# Designing an antibody Fv against a PTS transporter subunit

The target was PTS sugar transporter subunit IIB from Clostridia.

Target sequence: MAKRYTILCACGSSIATSTMVAAKLNDLLQKNNIEATIKKTTYGELDKEVKQLNPDLILSSTNLKEDFGVPCLNALPYLTGVGRAQLDQQILDILKELDK

Starting Fv, numbered sequentially along each chain: VH: QVQLQQSDAELVKPGASVKISCKASGYTKTNYNIHWVKQKPEQGLEWIGYIKIYDGNTKYNEKFKGKATLTADKSSSTAYMQLNSLTSEDSAVYFCKMRPFEYWGQGTTLTVSS VL: DIVMTQSQKFMSTSLGNRVSVTCKASQNIGNNLAWFQQKPGQSPKTLIYSASSRESGVPDRFTGSGSGTDFTLTINNVQSEDLAEYFCQQYVLAPYTFGGGTKLEIK

Modelled complex:
């Protein structure tokens, strides 16, 4: 069956932003009975957290240029509300592929 | 100026192994990954895998597991790809590519001929 | 695996024209798409990353657009040096697959 995932939610300096992204992600995961550890972080700590936690997915409030070797999605739709359903489905599709 | 210098073309017999190098010059940090790409004549590009220079961690296209082995020496800023049990299907041009900085090596032509 | 489809294998145009190369992903890849140019006998050159961001040194007549599953590389005011093959690649989920390529001919 599906394993527990580790997902990072990254933002600039505002913890409110990563908290909102994490809340929307948690809602999606609960509705789909997906278990995950969600950790909030900042861009400054992101490289360290990726090395430490080996996350399955990174959600960021902006486009990141770094090549972390794991899926990295722009989660701006969770902040604006525009395109949220599409981001939800993209996350579900990616997690399904990772479960294989 | 950052450049990726790949090793010279190889002509080898079936069953042999080769090791292709990709040296990054003009950049000494380790905060990058080296990706490897296969291109056969008149065919598309296939992603083989990457290696993280910082810690040596790799990810492979399942198609190339057992065929390709990626290693790196960060002290010399050089990544390597070893190809084993060569057949004519392995004849191709192989490229290395640095990310996130989007530099490409010049390519290494491998010809496997009986 | 995410399949990247470039439905046109060959395209032909004239100098000064506009041409559009398309690429379709089998699932939503957001903006995690790059475009490459490969001239005969050369290594690929990155033109566009993040679907629409031009790499340094790339002429502004190359533009990328689209998100999700449908992407377009537009070449305005086509020049003779644009004779090349153009590839898309997704980089959201390994294996990072390429499109089959589109060869551009200039009459």
């Amino acid at each position: 069956m599906a394993k527990r995932y580790t997902i990072l939610c990254a933002c600039g300096s505002s913890i409110a932003t990563s908290t909102m992204v994490a809340a929307k992600l948690n809602d999606l995961l609960q509705k789909n009975n997906i278990e995950a550890t969600i950790k909030k972080t900042t861009y400054g700590e992101l490289d360290k957290e990726v090395k430490q936690l080996n996350p399955d997915l990174i959600l960021s409030s902006t486009n990141l240029k770094e090549d972390f070797g794991v899926p990295c999605l722009n989660a701006l739709p969770y902040l604006t509300g525009v395109g949220r359903a599409q981001l939800d489905q993209q996350i579900l599709d990616i997690l399904k592929e990772l479960d294989k | 100026q950052v450049q990726l210098q790949q090793s010279d073309a190889e002509l080898v017999k079936p069953g042999a192994s080769v090791k292709i190098s990709c040296k990054a010059s003009g950049y000494t940090k380790t905060n990058y990954n080296i990706h490897w790409v296969k291109q056969k004549p008149e065919q598309g590009l296939e992603w083989i895998g990457y290696i993280k220079i910082y810690d040596g961690n790799t990810k492979y296209n399942e198609k190339f597991k057992g065929k390709a082995t990626l290693t790196a020496d960060k002290s010399s800023s050089t990544a390597y790809m070893q190809l084993n049990s060569l057949t004519s299907e392995d004849s191709a041009v192989y490229f290395c590519k640095m990310r996130p900085f989007e530099y490409w090596g010049q390519g290494t032509t491998l010809t496997v001929s009986s | 695996d995410i399949v990247m489809t470039q439905s046109q294998k060959f395209m032909s145009t004239s100098l000064g024209n506009r041409v559009s190369v398309t690429c379709k992903a089998s699932q939503n890849i957001g903006n995690n798409l790059a475009w490459f140019q490969q001239k005969p006998g050369q290594s690929p050159k990155t033109l566009i990353y993040s679907a629409s961001s031009r790499e340094s040194g790339v002429p502004d007549r190359f533009t990328g657009s689209g998100s999700g599953t449908d992407f377009t590389l537009t070449i305005n005011n086509v020049q003779s040096e644009d004779l090349a093959e153009y590839f898309c690649q997704q980089y959201v989920l390994a294996p990072y697959t390429f499109g089959g390529g589109t060869k551009l001919e200039i009459k």

All structures and binding effects here were predicted by a model, not measured, so experiments might show something different.

## The VL side of the interface

Round 1 made the replacements VL G30Y/Y49V, and the modelled interface deteriorated sharply. In the starting design, VL Gly30 in CDR-L1 had only grazed target Gln90, while the framework residue VL Tyr49 lay against target Lys65. The variant could not be placed reliably on the target. Valine may have been too short to cover the lysine, or the new tyrosine may have crowded its loop. The start remained the parent sequence.

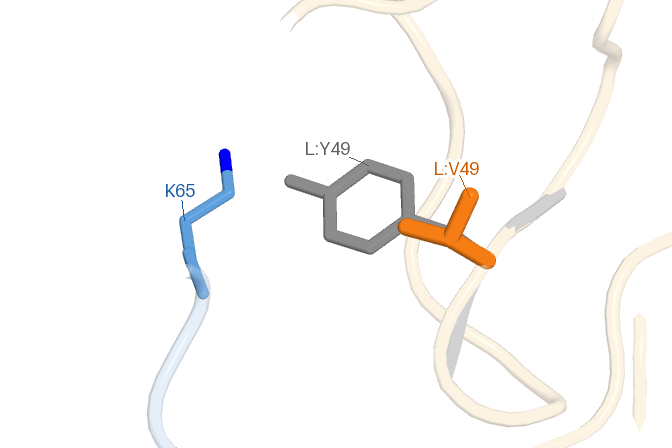
VL Y49V near target Lys65, overlaid on the parent's pose, with the old side chain gray, the new one orange and target residues blue. In every panel, a dashed line is a polar contact in that particular model; the text follows the consensus of the predictions, so the two can differ.

In round 2, VL N32V/Y96H was predicted to destabilize the complex. Valine in CDR-L1 skimmed target Cys72 and Leu73 just as asparagine had, while histidine in CDR-L3 lost the tyrosine's faint contact with target Gly69. Such small differences did not clearly explain the result.

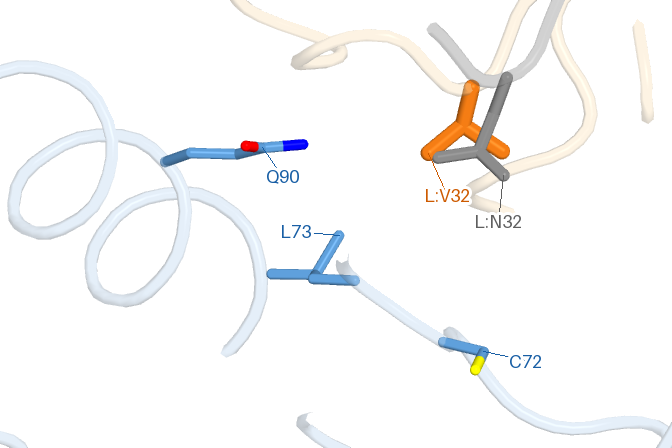
VL N32V beside target Cys72, Leu73 and Gln90.

## Around the target's Asp67 loop

Round 3 combined VH R99Y with VL V92M/Y96L, and the modelled interface deteriorated severely. VH Arg99 in CDR-H3 had rested against target Asp67 and formed a salt bridge with it, whereas both CDR-L3 residues had made only glancing contacts. No dependable pose emerged. Tyrosine carries no positive charge, so losing the bridge was a plausible cause, though the other replacements could have contributed.

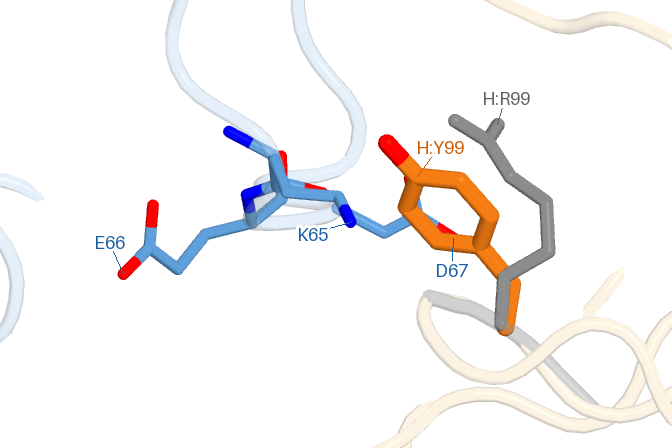
VH R99Y, overlaid on the parent's pose, with target Lys65, Glu66 and Asp67.

VH R99S with VL I29L, in round 4, was predicted to destabilize the complex. The Fv sat differently on the target, with serine offering target Asp67 a hydrogen bond in place of the salt bridge. In CDR-L1, leucine lost the isoleucine's marginal contact with target Gln90. A short, neutral donor may have been a poor substitute for a long, charged one.

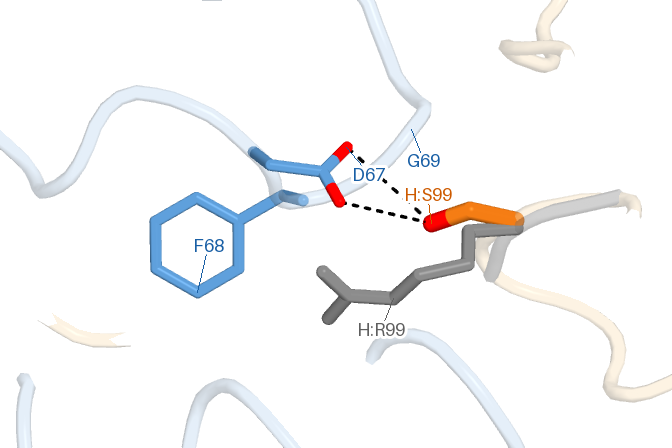
VH R99S with target Asp67, Phe68 and Gly69, the parent overlaid on the variant's pose.

Round 5 introduced VH N33K/H35N/K52F, which was predicted to destabilize the complex greatly. In CDR-H1, VH Asn33 had hydrogen-bonded to both the side chain and backbone of target Asp67, and VH His35 had bonded to the same residue. VH Lys52 in CDR-H2 had bonded to the backbone of target Phe68. The variant had no convincing placement, perhaps because hydrogen bonds need precise geometry and so much of this network changed at once.

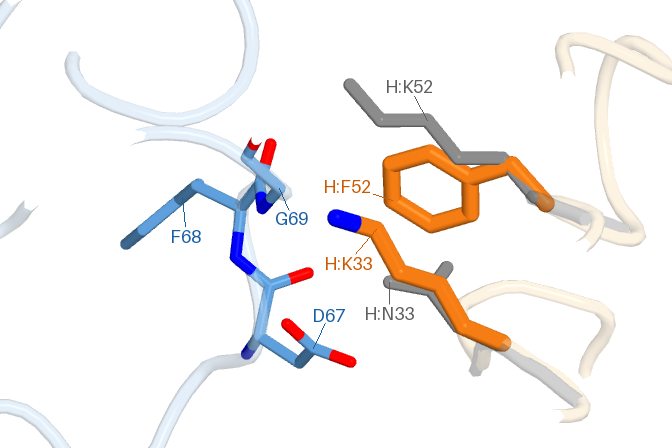
VH N33K/K52F, overlaid on the parent's pose, near target Asp67, Phe68 and Gly69.

With VH T30D/P100T/F101A in round 6, the modelled interface improved. In CDR-H3, VH Pro100 had leaned on target Lys65 and Glu66; threonine instead hydrogen-bonded to the backbone of target Asp67. VH positions 30 and 101 had no consistent target contact before or after. Nearby, VH Asn31 gained a hydrogen bond and packing with target Asp47, and VH Arg99 bonded to the backbone of target Glu66.

Unlike proline, threonine can donate hydrogen bonds, which may have suited this stretch of target backbone, but its contribution was not isolated. All three replacements were carried into the parent sequence.

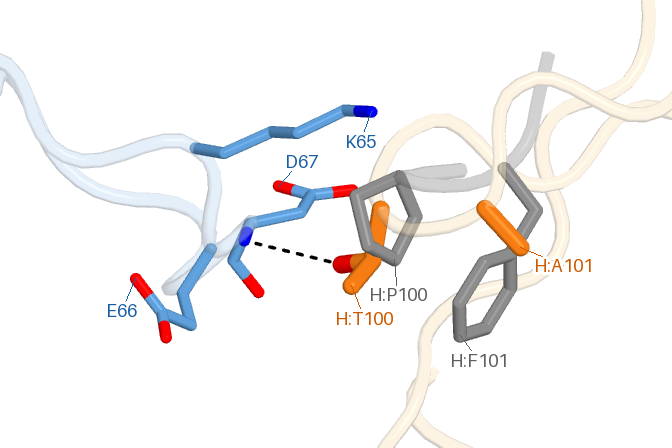
VH P100T/F101A with target Lys65, Glu66 and Asp67.

## The target loop and its flanking strand and helices

Round 7 brought in VH T100W and VL N32F/V92F, and the modelled interface deteriorated markedly. In the parent sequence, VH Thr100 and VL Asn32 had hydrogen-bonded to the target backbone at Asp67 and Cys72, respectively. VL Val92 had lightly touched target Pro71, Leu73, Gln90 and Ile94. The model could not settle on a pose, possibly because three aromatic rings needed more room than these sites offered.

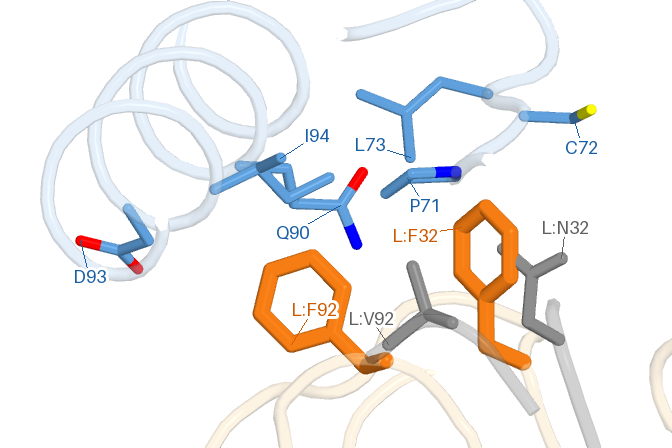
VL N32F/V92F among target Pro71, Cys72, Leu73, Gln90, Asp93 and Ile94.

In round 8, VH N31G/K52D with VL Y96T was predicted to destabilize the complex strongly. VH Asn31 had contacted target Asp47 and Lys51, VH Lys52 had bonded to the backbone of target Phe68, and VL Tyr96 had brushed target Gly69. There was no trustworthy pose to inspect. Still, glycine has no side chain to offer, and aspartate cannot replace lysine as a hydrogen-bond donor, so both were reasonable suspects.

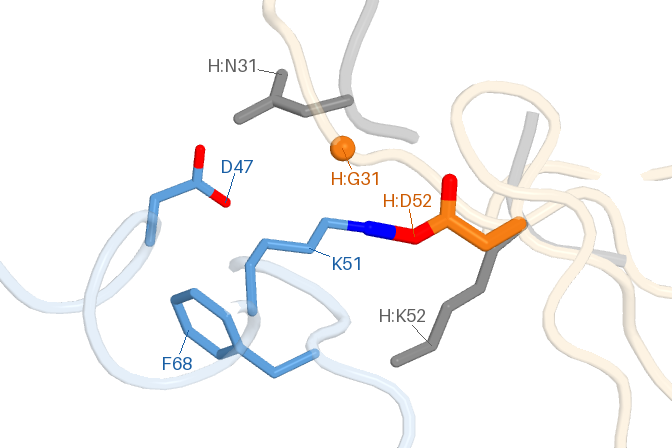
VH N31G/K52D with target Asp47, Lys51 and Phe68.

Round 9 paired VH N33V with VL G30L and left the modelled interface about as good as before. Valine exchanged the asparagine's hydrogen bonds for packing against target Asp67 and Phe68. Leucine lay against target Gln86, Leu87 and Gln90, where glycine had scarcely reached the last of these.

Elsewhere, VH Lys52 and VL Val92 gained packing, VH Asn31 and VL Asn28 lost some, and VH Arg99 lost its bond to the backbone of target Glu66. Gains and losses may have cancelled, and neither replacement was kept.

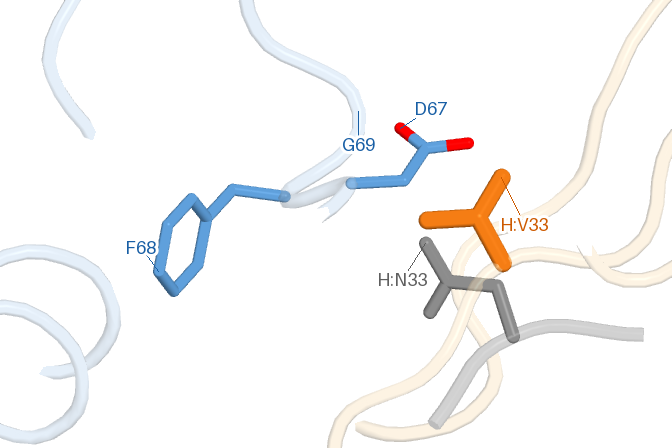
VH N33V beside target Asp67, Phe68 and Gly69.

VH K52R with VL V92G, in round 10, was predicted to stabilize the complex. Arginine kept the bond to the backbone of target Phe68 and added one to target Asn54, as its branched tip can serve several acceptors. Glycine retained only a slight contact with target Ile94.

Along that target helix, VH Lys59 gained a salt bridge with target Glu97, VL Gln27 bonded to target Asp93, and VL Asn28 shifted from target Gln90 to Gln86. VH Arg99 lost its backbone bond to target Glu66. Removing the valine might have let the helix settle differently, but the credit could not be divided. Both replacements entered the parent sequence.

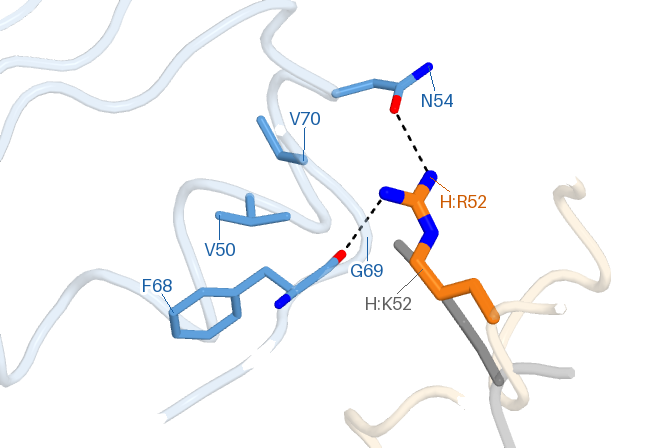
VH K52R with target Val50, Asn54, Phe68, Gly69 and Val70.

## CDR-H3 and the surrounding loops

Round 11 tested VH T100S with VL L93Y, and the modelled interface deteriorated substantially. Serine preserved the threonine's contacts with target Glu66 and Asp67. In CDR-L3, VL Leu93 had nestled against target Asp93, Ile94 and Glu97, but tyrosine kept only the first two. The helix contacts just gained by VH Lys59, VL Gln27 and VL Asn28 also disappeared. That pattern suggested a poor fit for the larger ring, without clearing the serine.

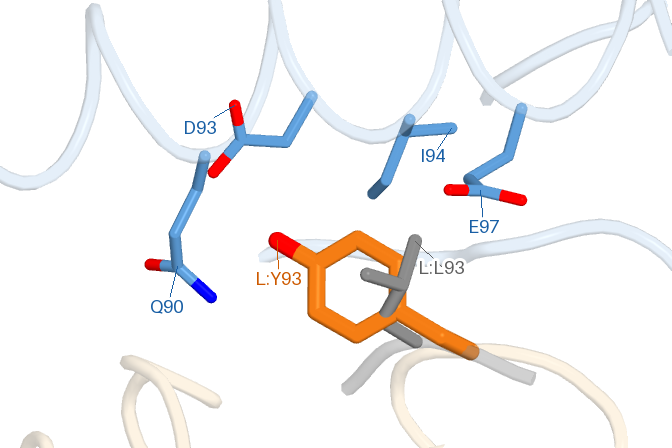
VL L93Y beside target Gln90, Asp93, Ile94 and Glu97.

In round 12, VH D30G/T100M was predicted to destabilize the complex severely. By then, VH Asp30 in the parent's CDR-H1 formed a salt bridge with target Lys51, which glycine lost. Methionine hardly reached target Asp67, giving up the threonine's backbone bond there and its packing against target Glu66. The salt bridge from VH Arg99 to target Asp67 went too, so the longer side chain may have disturbed its neighbour.

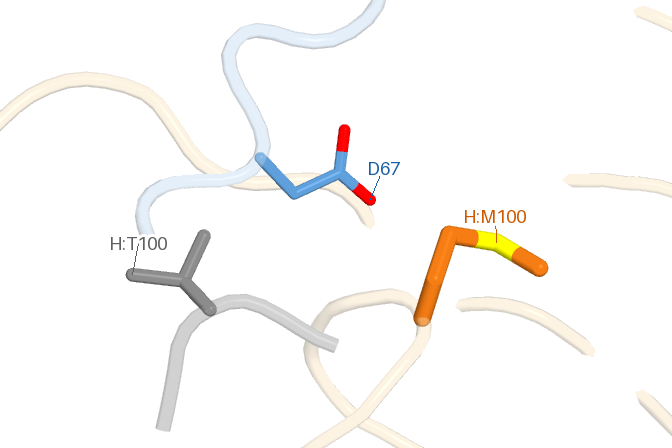
VH T100M near target Asp67, the parent overlaid on the variant's pose.

Round 13 joined VH R99Q to VL G30N/S53A, and the modelled interface deteriorated greatly. Neutral glutamine made only a weak contact with target Asp67, and VH Thr100 lost its backbone bond there. VL Asn30 formed new hydrogen bonds to target Gln90 and the backbone of target Asn74, but the backbone of VL Ile29 let go of that glutamine. In CDR-L2, alanine lost the serine's light touch on target Asn63. The new bonds apparently could not make up for these losses.

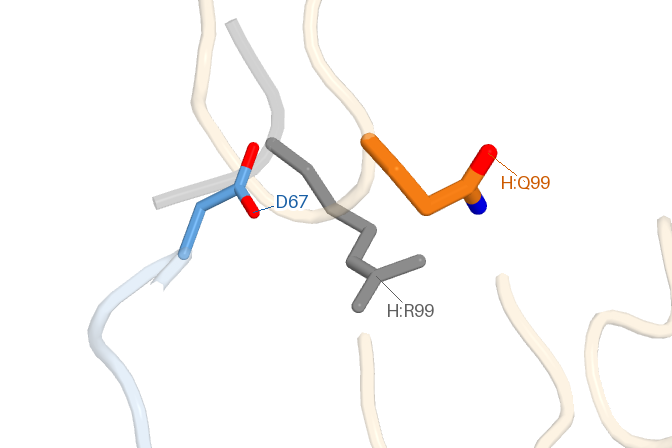
VH R99Q beside target Asp67.

## CDR-H2 and CDR-H1

VH R52S with VL G30R/A94G, in round 14, was predicted to destabilize the complex sharply. VH Arg52 had linked target Asn54 and Phe68, while VL Gly30 and VL Ala94 had only skirted target Gln90 and Glu97, respectively. The variant's placement was uncertain. Serine was probably too short to span the arginine's partners, and a long side chain in place of VL Gly30 may have added crowding.

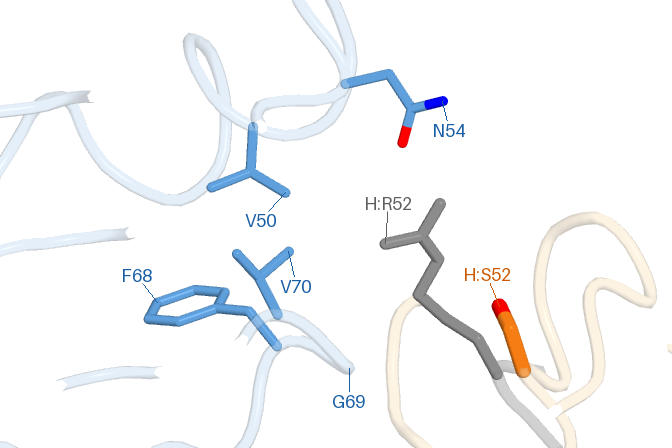
VH R52S, overlaid on the parent's pose, with target Val50, Asn54, Phe68, Gly69 and Val70.

Under VH Y32R/R52F and VL L93Y in round 15, the modelled interface deteriorated steeply. The Fv adopted a different pose. VH Arg32 bonded to target Asn54 and the backbone of target Pro55 and lay against target Val70, whereas tyrosine had grazed target Asp67. VH Phe52 traded the arginine's hydrogen bonds for packing along target Gly69, Val70 and Pro71. VL Tyr93 sat against target Lys65, away from the helix that leucine had covered. These new contacts seemed to belong to a less favorable arrangement overall.

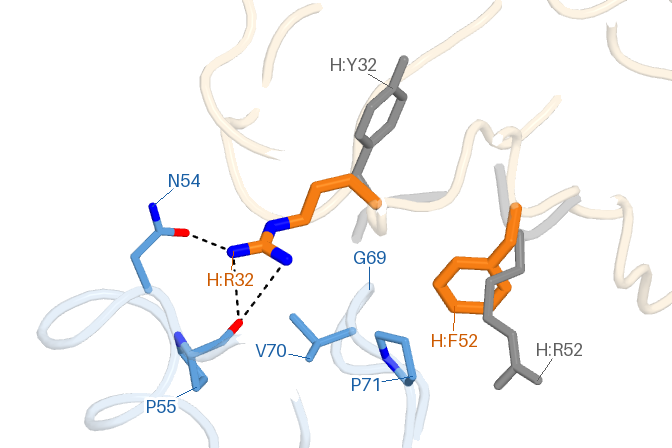
VH Y32R/R52F with target Asn54, Pro55, Gly69, Val70 and Pro71, the parent overlaid on the variant's pose.

Round 16 made VH N33V/Y54F, which was predicted to stabilize the complex. Valine again gave up hydrogen bonds to target Asp67 and rested against that residue and target Phe68. In CDR-H2, phenylalanine covered target Lys51 as tyrosine had, suggesting that the hydroxyl was dispensable, and VH Arg52 gained packing against target Gly69. The same valine had brought no net change in round 9, so its effect may have depended on context, or the phenylalanine may have supplied the gain. Both replacements were kept.

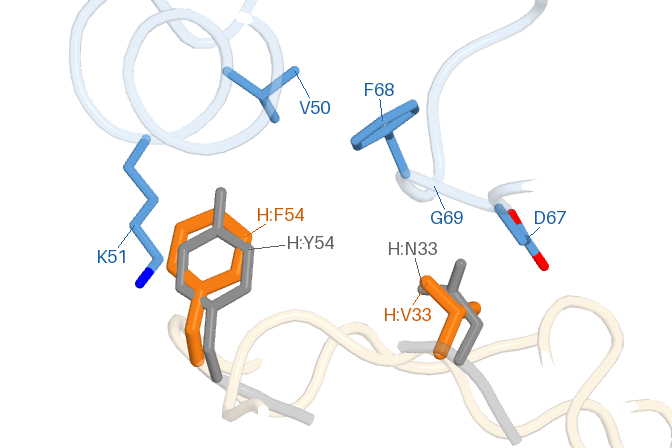
VH N33V/Y54F with target Val50, Lys51, Asp67, Phe68 and Gly69.

## The interface as a whole

The best design came from round 16 and carried VH T30D/N33V/K52R/Y54F/P100T/F101A with VL V92G. Its modelled interface had improved greatly over the start and was predicted with confidence.

Final Fv: VH: QVQLQQSDAELVKPGASVKISCKASGYTKDNYVIHWVKQKPEQGLEWIGYIRIFDGNTKYNEKFKGKATLTADKSSSTAYMQLNSLTSEDSAVYFCKMRTAEYWGQGTTLTVSS VL: DIVMTQSQKFMSTSLGNRVSVTCKASQNIGNNLAWFQQKPGQSPKTLIYSASSRESGVPDRFTGSGSGTDFTLTINNVQSEDLAEYFCQQYGLAPYTFGGGTKLEIK

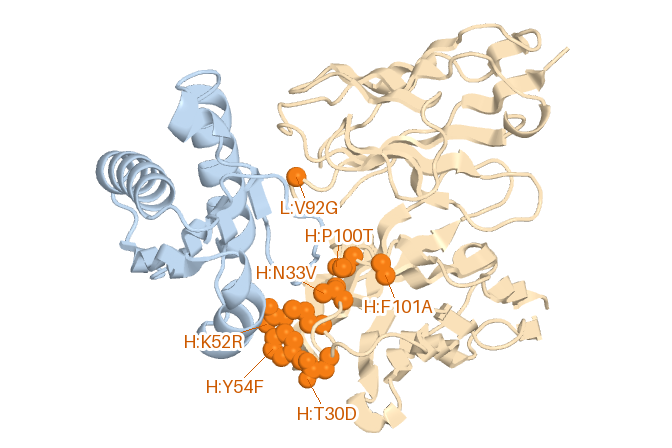
The whole final complex, with the target pale blue, the Fv pale orange and side chains that differ from the start as orange spheres.

The predictions favored a binder that surrounded target Asp67, with a positive charge from VH Arg99, a hydrogen bond from VH His35 and a small polar residue, VH Thr100, reaching the backbone. VH position 33 accommodated either asparagine or a compact valine. VH position 52 did best with a long, cationic donor, arginine, which met target Asn54 and joined VH Tyr50 at target Gly69.

Around that centre, the favored design gave each of two target lysines a ring and an acid: VH Phe54 and VH Asp30 for Lys51, and VL Tyr49 and VL Glu55 for Lys65. Along the target's last helix, it placed aliphatic VL Leu93 beside a minimal VL Gly92, with polar support from CDR-L1 and a salt bridge from VH Lys59 to target Glu97.

The predictions disfavored variants with a neutral residue at VH 99, a bulky one at VH 100, a short, acidic or aromatic one at VH 52, or tyrosine at VL 93. Because every round changed several residues together, each of these preferences remained an inference.